Designing a minibinder against a DUF2867 domain-containing protein

Target sequence: MKVEFNDQGSVSVITVTSSVFEFRRHNRAIDVALLLTPEMTSQSSGFFIMKTILSGKTHHVLRAYKHLLREAKR

Starting binder: QNLFSENFKFNMSSNSIIKLIVKVASKSASKAITKEIKEVAKKLSKKGLQEALLDVVDLLDGDDEAYEKFIKKMRKLAAQ

The predicted pose of the binder on its target:
Amino acid sequence: MKVEFNDQGSVSVITVTSSVFEFRRHNRAIDVALLLTPEMTSQSSGFFIMKTILSGKTHHVLRAYKHLLREAKR
Amino acid sequence: QNLFSENFKFNMSSNSIIKLIVKVASKSASKAITKEIKEVAKKLSKKGLQEALLDVVDLLDGDDEAYEKFIKKMRKLAAQ
Repeated sequence: MKVEFNDQGSVSVITVTSSVFEFRRHNRAIDVALLLTPEMTSQSSGFFIMKTILSGKTHHVLRAYKHLLREAKR
Repeated sequence: QNLFSENFKFNMSSNSIIKLIVKVASKSASKAITKEIKEVAKKLSKKGLQEALLDVVDLLDGDDEAYEKFIKKMRKLAAQ
């Protein structure tokens, strides 16, 4: 599972990329991030390479990045 | 190379991380405190900057006292 942070000015973006074999871990991490940071929006795509884009205000997206770091270490 | 390798990419230069720390701090910290954060951040390693950025997010509802404590922590890291 790869987690990338990008700041685009007024909006910040996290891109989470996983293989299909990690789909449960990927989906759980996204669900936890959205639960704890509900102000973000998400868009998911792909099948063999799963990609989820989390977007929102910078401070919300950074807080979600902290949660994703914890989920990935597990 | 293995496409299934896990890694965390915070694809930002040290200068970009400093700018983001300042952006986040400026939302609630005074102008003087924000300037001090920027100056101390320039002395940190890239790893220290990543930790500082994640710490400053927890201070968004903080007052100037909370930010001054954060600055003291950053100064200790930079002085070592």

Every structure and effect on binding described here is a computed prediction, not a measurement.

With Phe10Glu + Leu53Asp, the binder is predicted to hold the target far less firmly. In the starting design, strand residue Phe10 packs against the target's Phe5, Leu62 and Tyr65, and helical Leu53 also touches Leu62. The variant cannot be placed reliably, probably because burying acids against this hydrophobic surface is costly. Both changes are dropped.

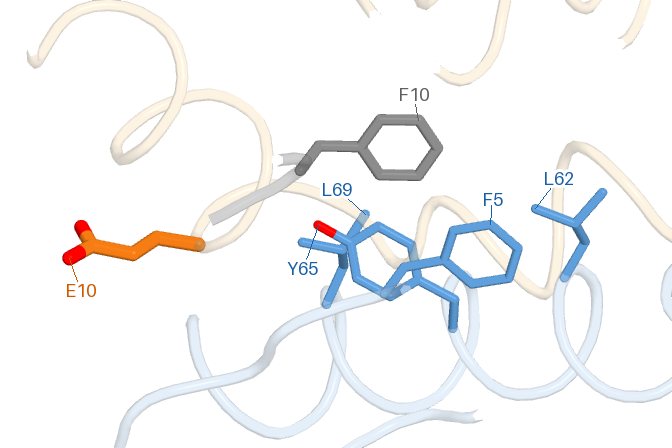
Phe10Glu overlaid on the earlier pose, with the old side chain gray, the new one orange, and target Phe5, Leu62, Tyr65 and Leu69 blue. The close-ups each come from a single predicted structure, whose polar contacts are dashed; the text follows the consensus of the predictions, so the two can differ.

The Leu20Met + Asp58Asn variant underperforms the starting design in predicted binding. On separate binder helices, Leu20 rests against target Phe5, Asp7 and Thr58, while Asp58 forms a salt bridge with target Lys66. Neutral asparagine cannot keep that charge pairing, but with no dependable pose, either change could be responsible. Neither is kept.

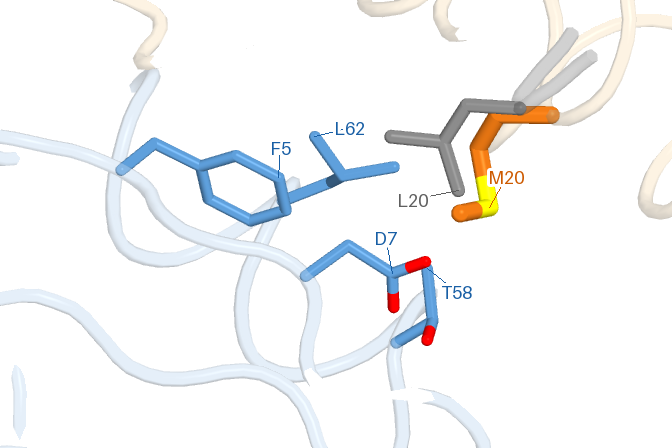
Leu20Met beside target Phe5, Asp7, Thr58 and Leu62.

Consider Leu20Tyr + Ser28Ala + Lys73Arg, which raises predicted affinity sharply. Tyr20 trades leucine's contacts for packing on target Thr58, His59 and Leu62, and hydrogen-bonds to His59. Elsewhere, binder Asn11 gains a backbone hydrogen bond with target Asp7, and binder Asp61 a salt bridge with target Arg63. Helical positions 28 and 73 make no lasting target contact, so tyrosine's ring and polar tip are the likeliest explanation, though untested alone. This becomes the best design so far.

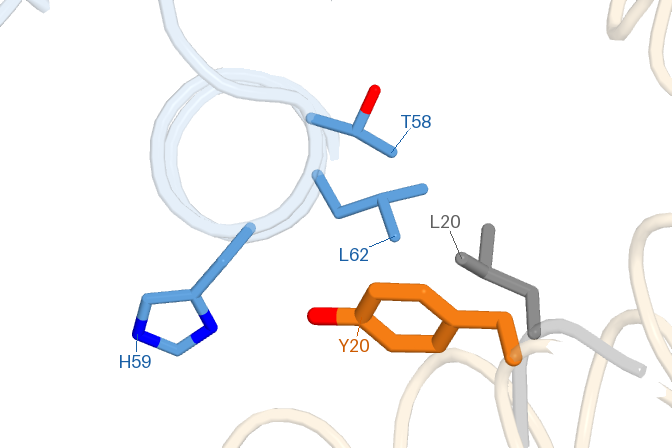
Leu20Tyr near target Thr58, His59 and Leu62, with the old binder overlaid on the new pose.

For Val56Ile + Phe70Leu, the computed result is a gain in binding over the best design so far. Neither helical position steadily touches the target before or after, and binder Asp61 loses its salt bridge. The contacts do not explain the gain, which might come from packing within the binder. Both changes carry forward.

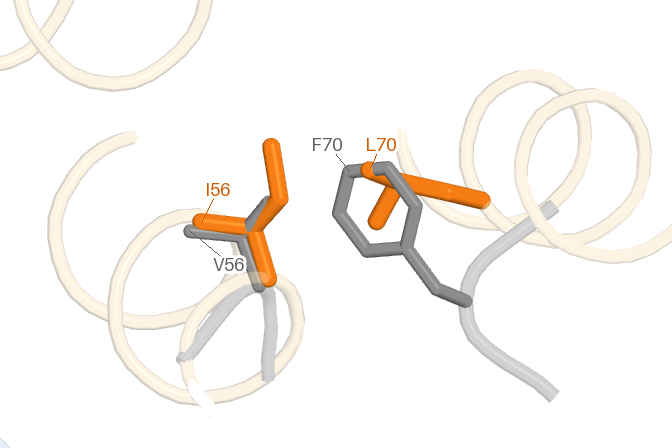
Val56Ile and Phe70Leu, with no target residue close enough to draw.

Following Leu3Phe + Leu54Phe, predicted binding is reduced. Binder position 3, in the first helix, stays off the interface. Helical Leu54 packs on target Lys66 and hydrogen-bonds to it through the backbone; phenylalanine keeps both interactions and also reaches target Tyr65 and Leu69. Extra contact need not mean a better fit, and the contacts leave this loss unexplained. The variant is set aside.

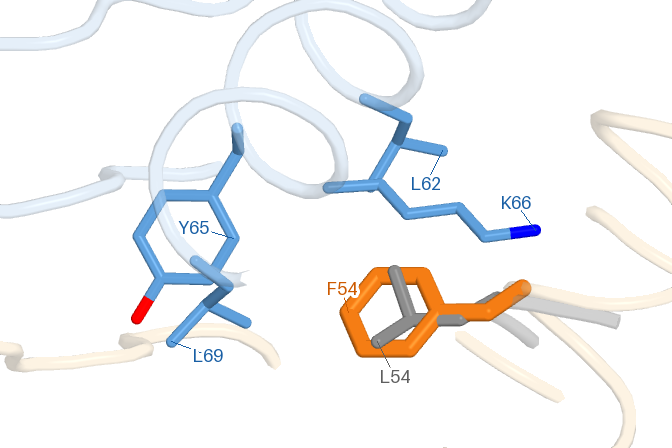
Leu54Phe beside target Leu62, Tyr65, Lys66 and Leu69.

With Phe10Leu + Val57Ile, the binder is expected to hold the target about as firmly. Leu10 still packs on target Phe5 and Tyr65 but misses Leu62. Helical Ile57 keeps valine's contacts with target Leu62 and Arg63, adding packing on Lys66 and a backbone hydrogen bond to Arg63, while binder Leu60 leaves target His59. These modest hydrophobic swaps may each be tolerated, or may offset each other. Neither is adopted.

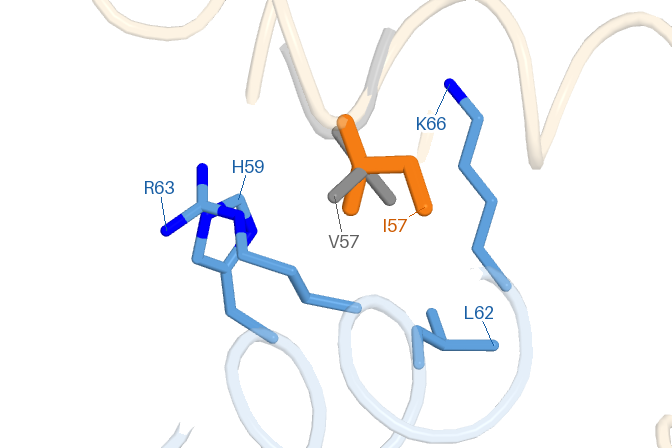
Val57Ile among target His59, Leu62, Arg63 and Lys66.

Lys9Asp + Phe10Trp + Val57Met falls far short of the best design so far in predicted binding. Binder Lys9 pairs its backbone with target Val3 and Phe5, strand to strand, and packs on Glu4. The variant has no reliable pose. Aspartate favors strands poorly and could repel that glutamate, while the larger Trp10 and Met57 could crowd the surface around target Leu62. These effects cannot be separated, and all three changes are discarded.

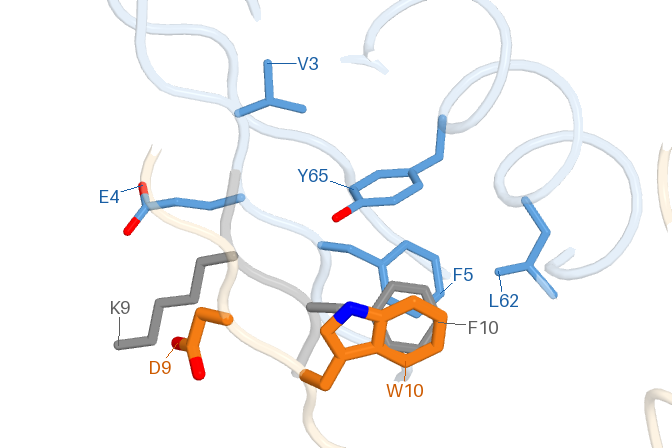
Lys9Asp and Phe10Trp near target Val3, Glu4, Phe5, Leu62 and Tyr65.

Take Asn7Glu + Phe8Gln + Tyr20Gln, for which modelled affinity is greatly lowered. Binder Glu7, just before the strand, retains the backbone bond to target Val3 and adds one to Met1. However, strand residue Phe8 fits among target Val3, Tyr65, Leu68, Leu69 and Ala72, and glutamine reaches only Leu69. Gln20 merely grazes target Thr58, without the His59 hydrogen bond. Losing aromatic packing at both sites probably drives the decline, and the variant is dropped.

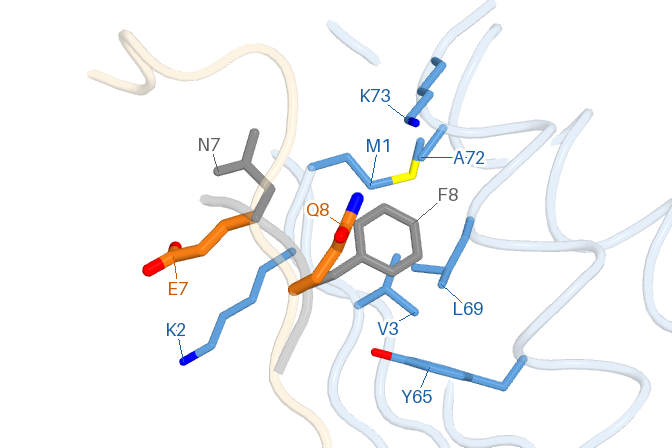
Phe8Gln and Asn7Glu near target Met1, Lys2, Val3, Tyr65, Leu69 and Ala72.

The Leu53Ala + Leu60Glu variant shows a predicted gain in binding. Ala53 gives up contact with target Leu62, and loop residue Glu60 gives up target His59. Meanwhile, binder Asp58 gains packing on target Lys66 and a salt bridge with Arg70, and the backbone of binder Lys9 hydrogen-bonds to target Tyr65. The benefit may be indirect, with the binder settling differently. Since Leu53 appears dispensable, its earlier replacement with aspartate probably mattered through charge, if at all. This is the new best design so far.

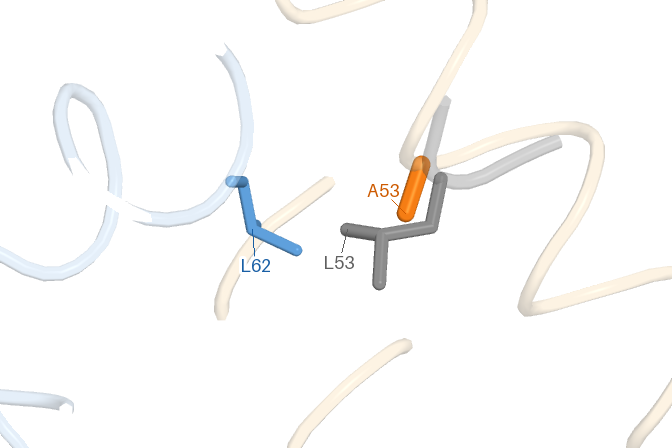
Leu53Ala beside target Leu62.

After Phe4Leu + Asp58Glu, computed binding is essentially unaltered. Position 4, in the binder's first helix, loses its touch on target Ala72. Glu58 preserves the packing on target Lys66 and the salt bridges with Lys66 and Arg70, and binder Asp55 also pairs with Lys66. Either acid seems to suit this basic patch. The changes are not retained.

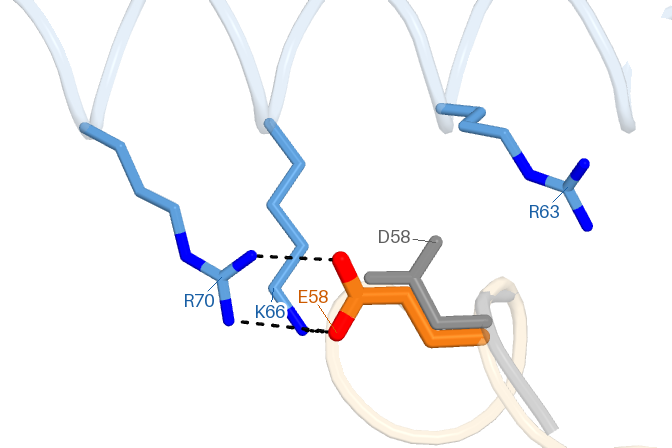
Asp58Glu near target Arg63, Lys66 and Arg70.

With Phe8Ile + Leu54Tyr, the predicted hold on the target is much weaker. Ile8 keeps target Val3 and Leu69 but loses Tyr65, Leu68 and Ala72, suggesting that it underfills the pocket. Tyr54 adds contact with target Tyr65, yet binder Asp58 loses its Lys66 packing and Arg70 salt bridge. Both variants with a ring at binder position 54 fare worse, so that change may share the blame. Neither change stays.

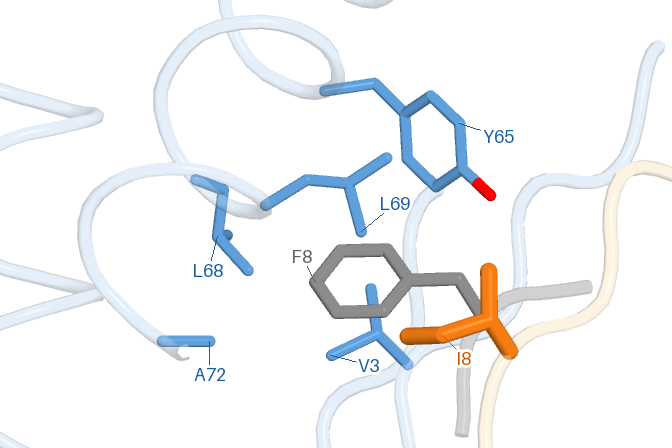
Phe8Ile among target Val3, Tyr65, Leu68, Leu69 and Ala72.

Phe4Ile + Asn11Arg roughly matches the best design so far in predicted binding. Binder position 4 again lets go of target Ala72. On the binder's strand, Arg11 replaces asparagine's hydrogen bonds to target Glu4 and Asn6 with a Glu4 salt bridge, while binder Ser16 loses its bond to target Asp7. Backbone pairing with target Phe5 and Asp7 survives, which may explain the tolerance. The variant is not adopted.

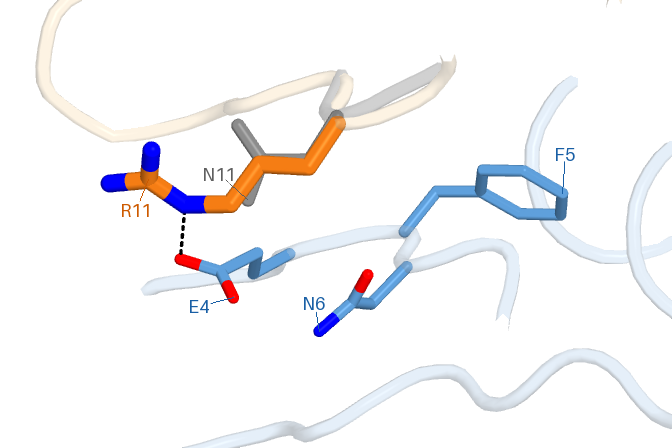
Asn11Arg beside target Glu4, Phe5 and Asn6.

Consider Phe8Leu + Tyr20Leu, where expected affinity drops steeply. Like isoleucine, Leu8 reaches only target Val3 and Leu69. Leu20 touches target His59 but loses the hydrogen bond and the packing on Thr58 and Leu62. Hydrophobicity alone seems insufficient to replace these rings, although their separate contributions are unknown. Both aromatics stay.

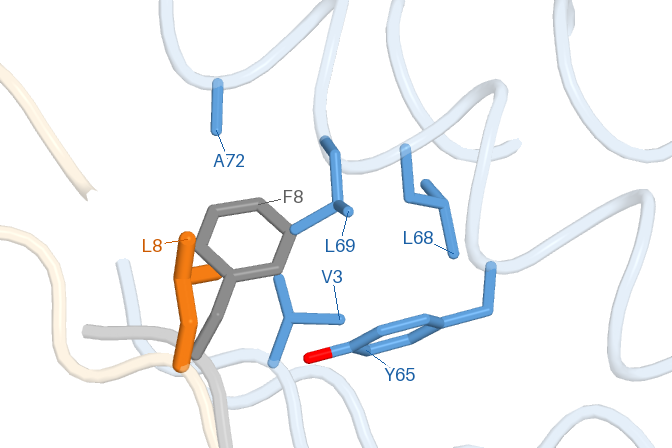
Phe8Leu among target Val3, Tyr65, Leu68, Leu69 and Ala72.

For Phe10Ala + Asp55Asn, the prediction is a large loss of binding. No trustworthy pose emerges. Helical Asp55 only brushes target Lys66, so the likelier cause is Ala10, too small to cover target Phe5, Leu62 and Tyr65 as phenylalanine does and leucine partly does. The variant is discarded.

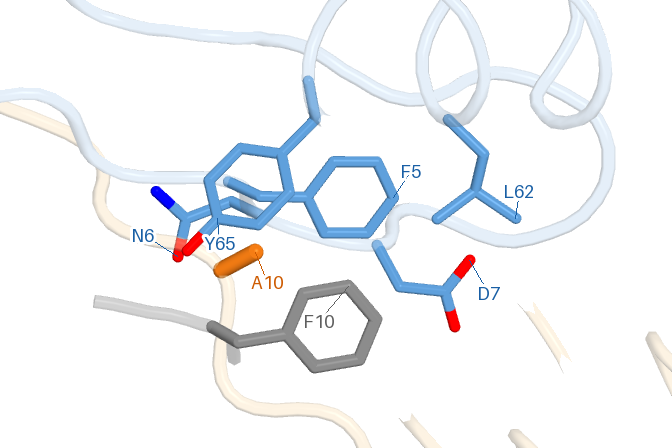
Phe10Ala overlaid on the earlier pose, near target Phe5, Asn6, Asp7, Leu62 and Tyr65.

Following Phe4Tyr + Met12Phe + Asp58Glu, modelled binding is reduced. Binder Met12, in the loop after the strand, packs on target Phe5 and Asp7, whereas phenylalanine keeps only Asp7. Tyr4 leaves target Ala72, Glu58 keeps its salt bridges, and binder Glu60 gains packing and a hydrogen bond with target His59. Similar changes at positions 4 and 58 are tolerated above, so suspicion falls on the more rigid Phe12. None is kept.

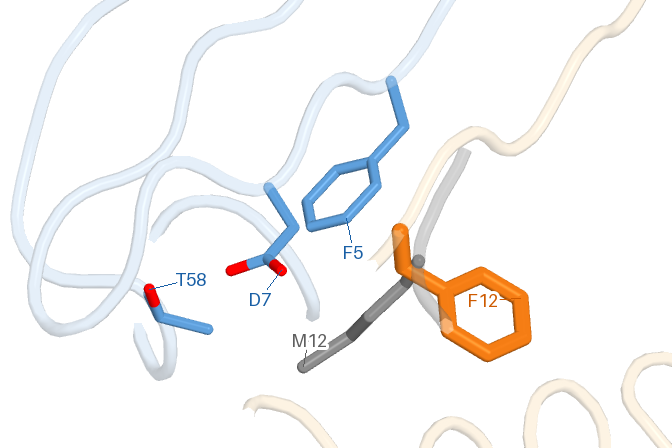
Met12Phe near target Phe5, Asp7 and Thr58.

With Asn11Ser + Met12Lys, the binder is predicted to grip the target far less firmly, and its position becomes uncertain. Serine may be too short to reach target Glu4 and Asn6 as asparagine does, and lysine brings a charge to where methionine meets target Phe5. Either could unsettle the strand pairing, and both are dropped.

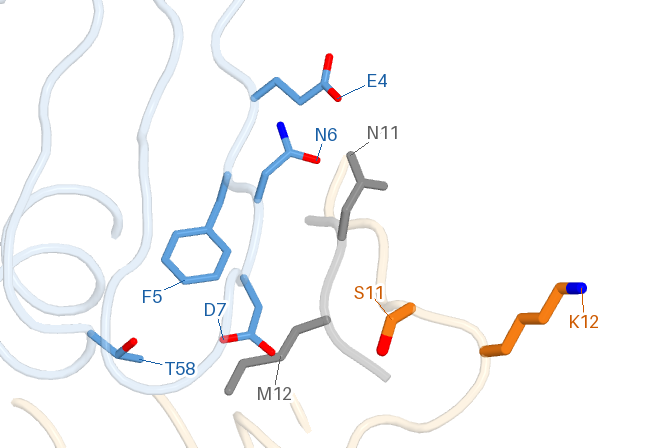
Asn11Ser and Met12Lys overlaid on the earlier pose, near target Glu4, Phe5, Asn6, Asp7 and Thr58.

The best design overall carries Leu20Tyr + Ser28Ala + Leu53Ala + Val56Ile + Leu60Glu + Phe70Leu + Lys73Arg. It has a confidently modelled interface and is predicted to bind far better than the starting design.

Final binder: QNLFSENFKFNMSSNSIIKYIVKVASKAASKAITKEIKEVAKKLSKKGLQEAALDIVDLEDGDDEAYEKLIKRMRKLAAQ

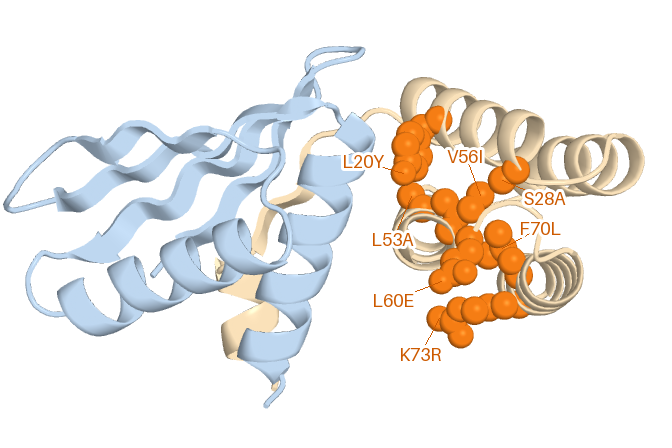
The final complex, with the target pale blue, the binder pale orange, and side chains that differ from the start as orange spheres.

The predictions favor a binder that pairs a strand with the target's Val3 to Asp7 and covers the neighboring hydrophobic surface, though every inference comes from combined changes. On the binder, they favor phenylalanine at 8 for the pocket around target Tyr65 and Leu69, phenylalanine or perhaps leucine at 10, and tyrosine at 20 to pack and hydrogen-bond at target His59. Supporting choices are lysine at 9, asparagine or arginine at 11, methionine at 12, leucine at 54, valine or isoleucine at 57, and an acid at 58 facing target Lys66 and Arg70. Binder positions 4, 53 and 60 appear not to need large hydrophobic contacts. The predictions argue against replacing the rings at 8 and 20, placing tiny, charged or oversized residues at 10, adding rings at 12 or 54, and removing the charge at 58.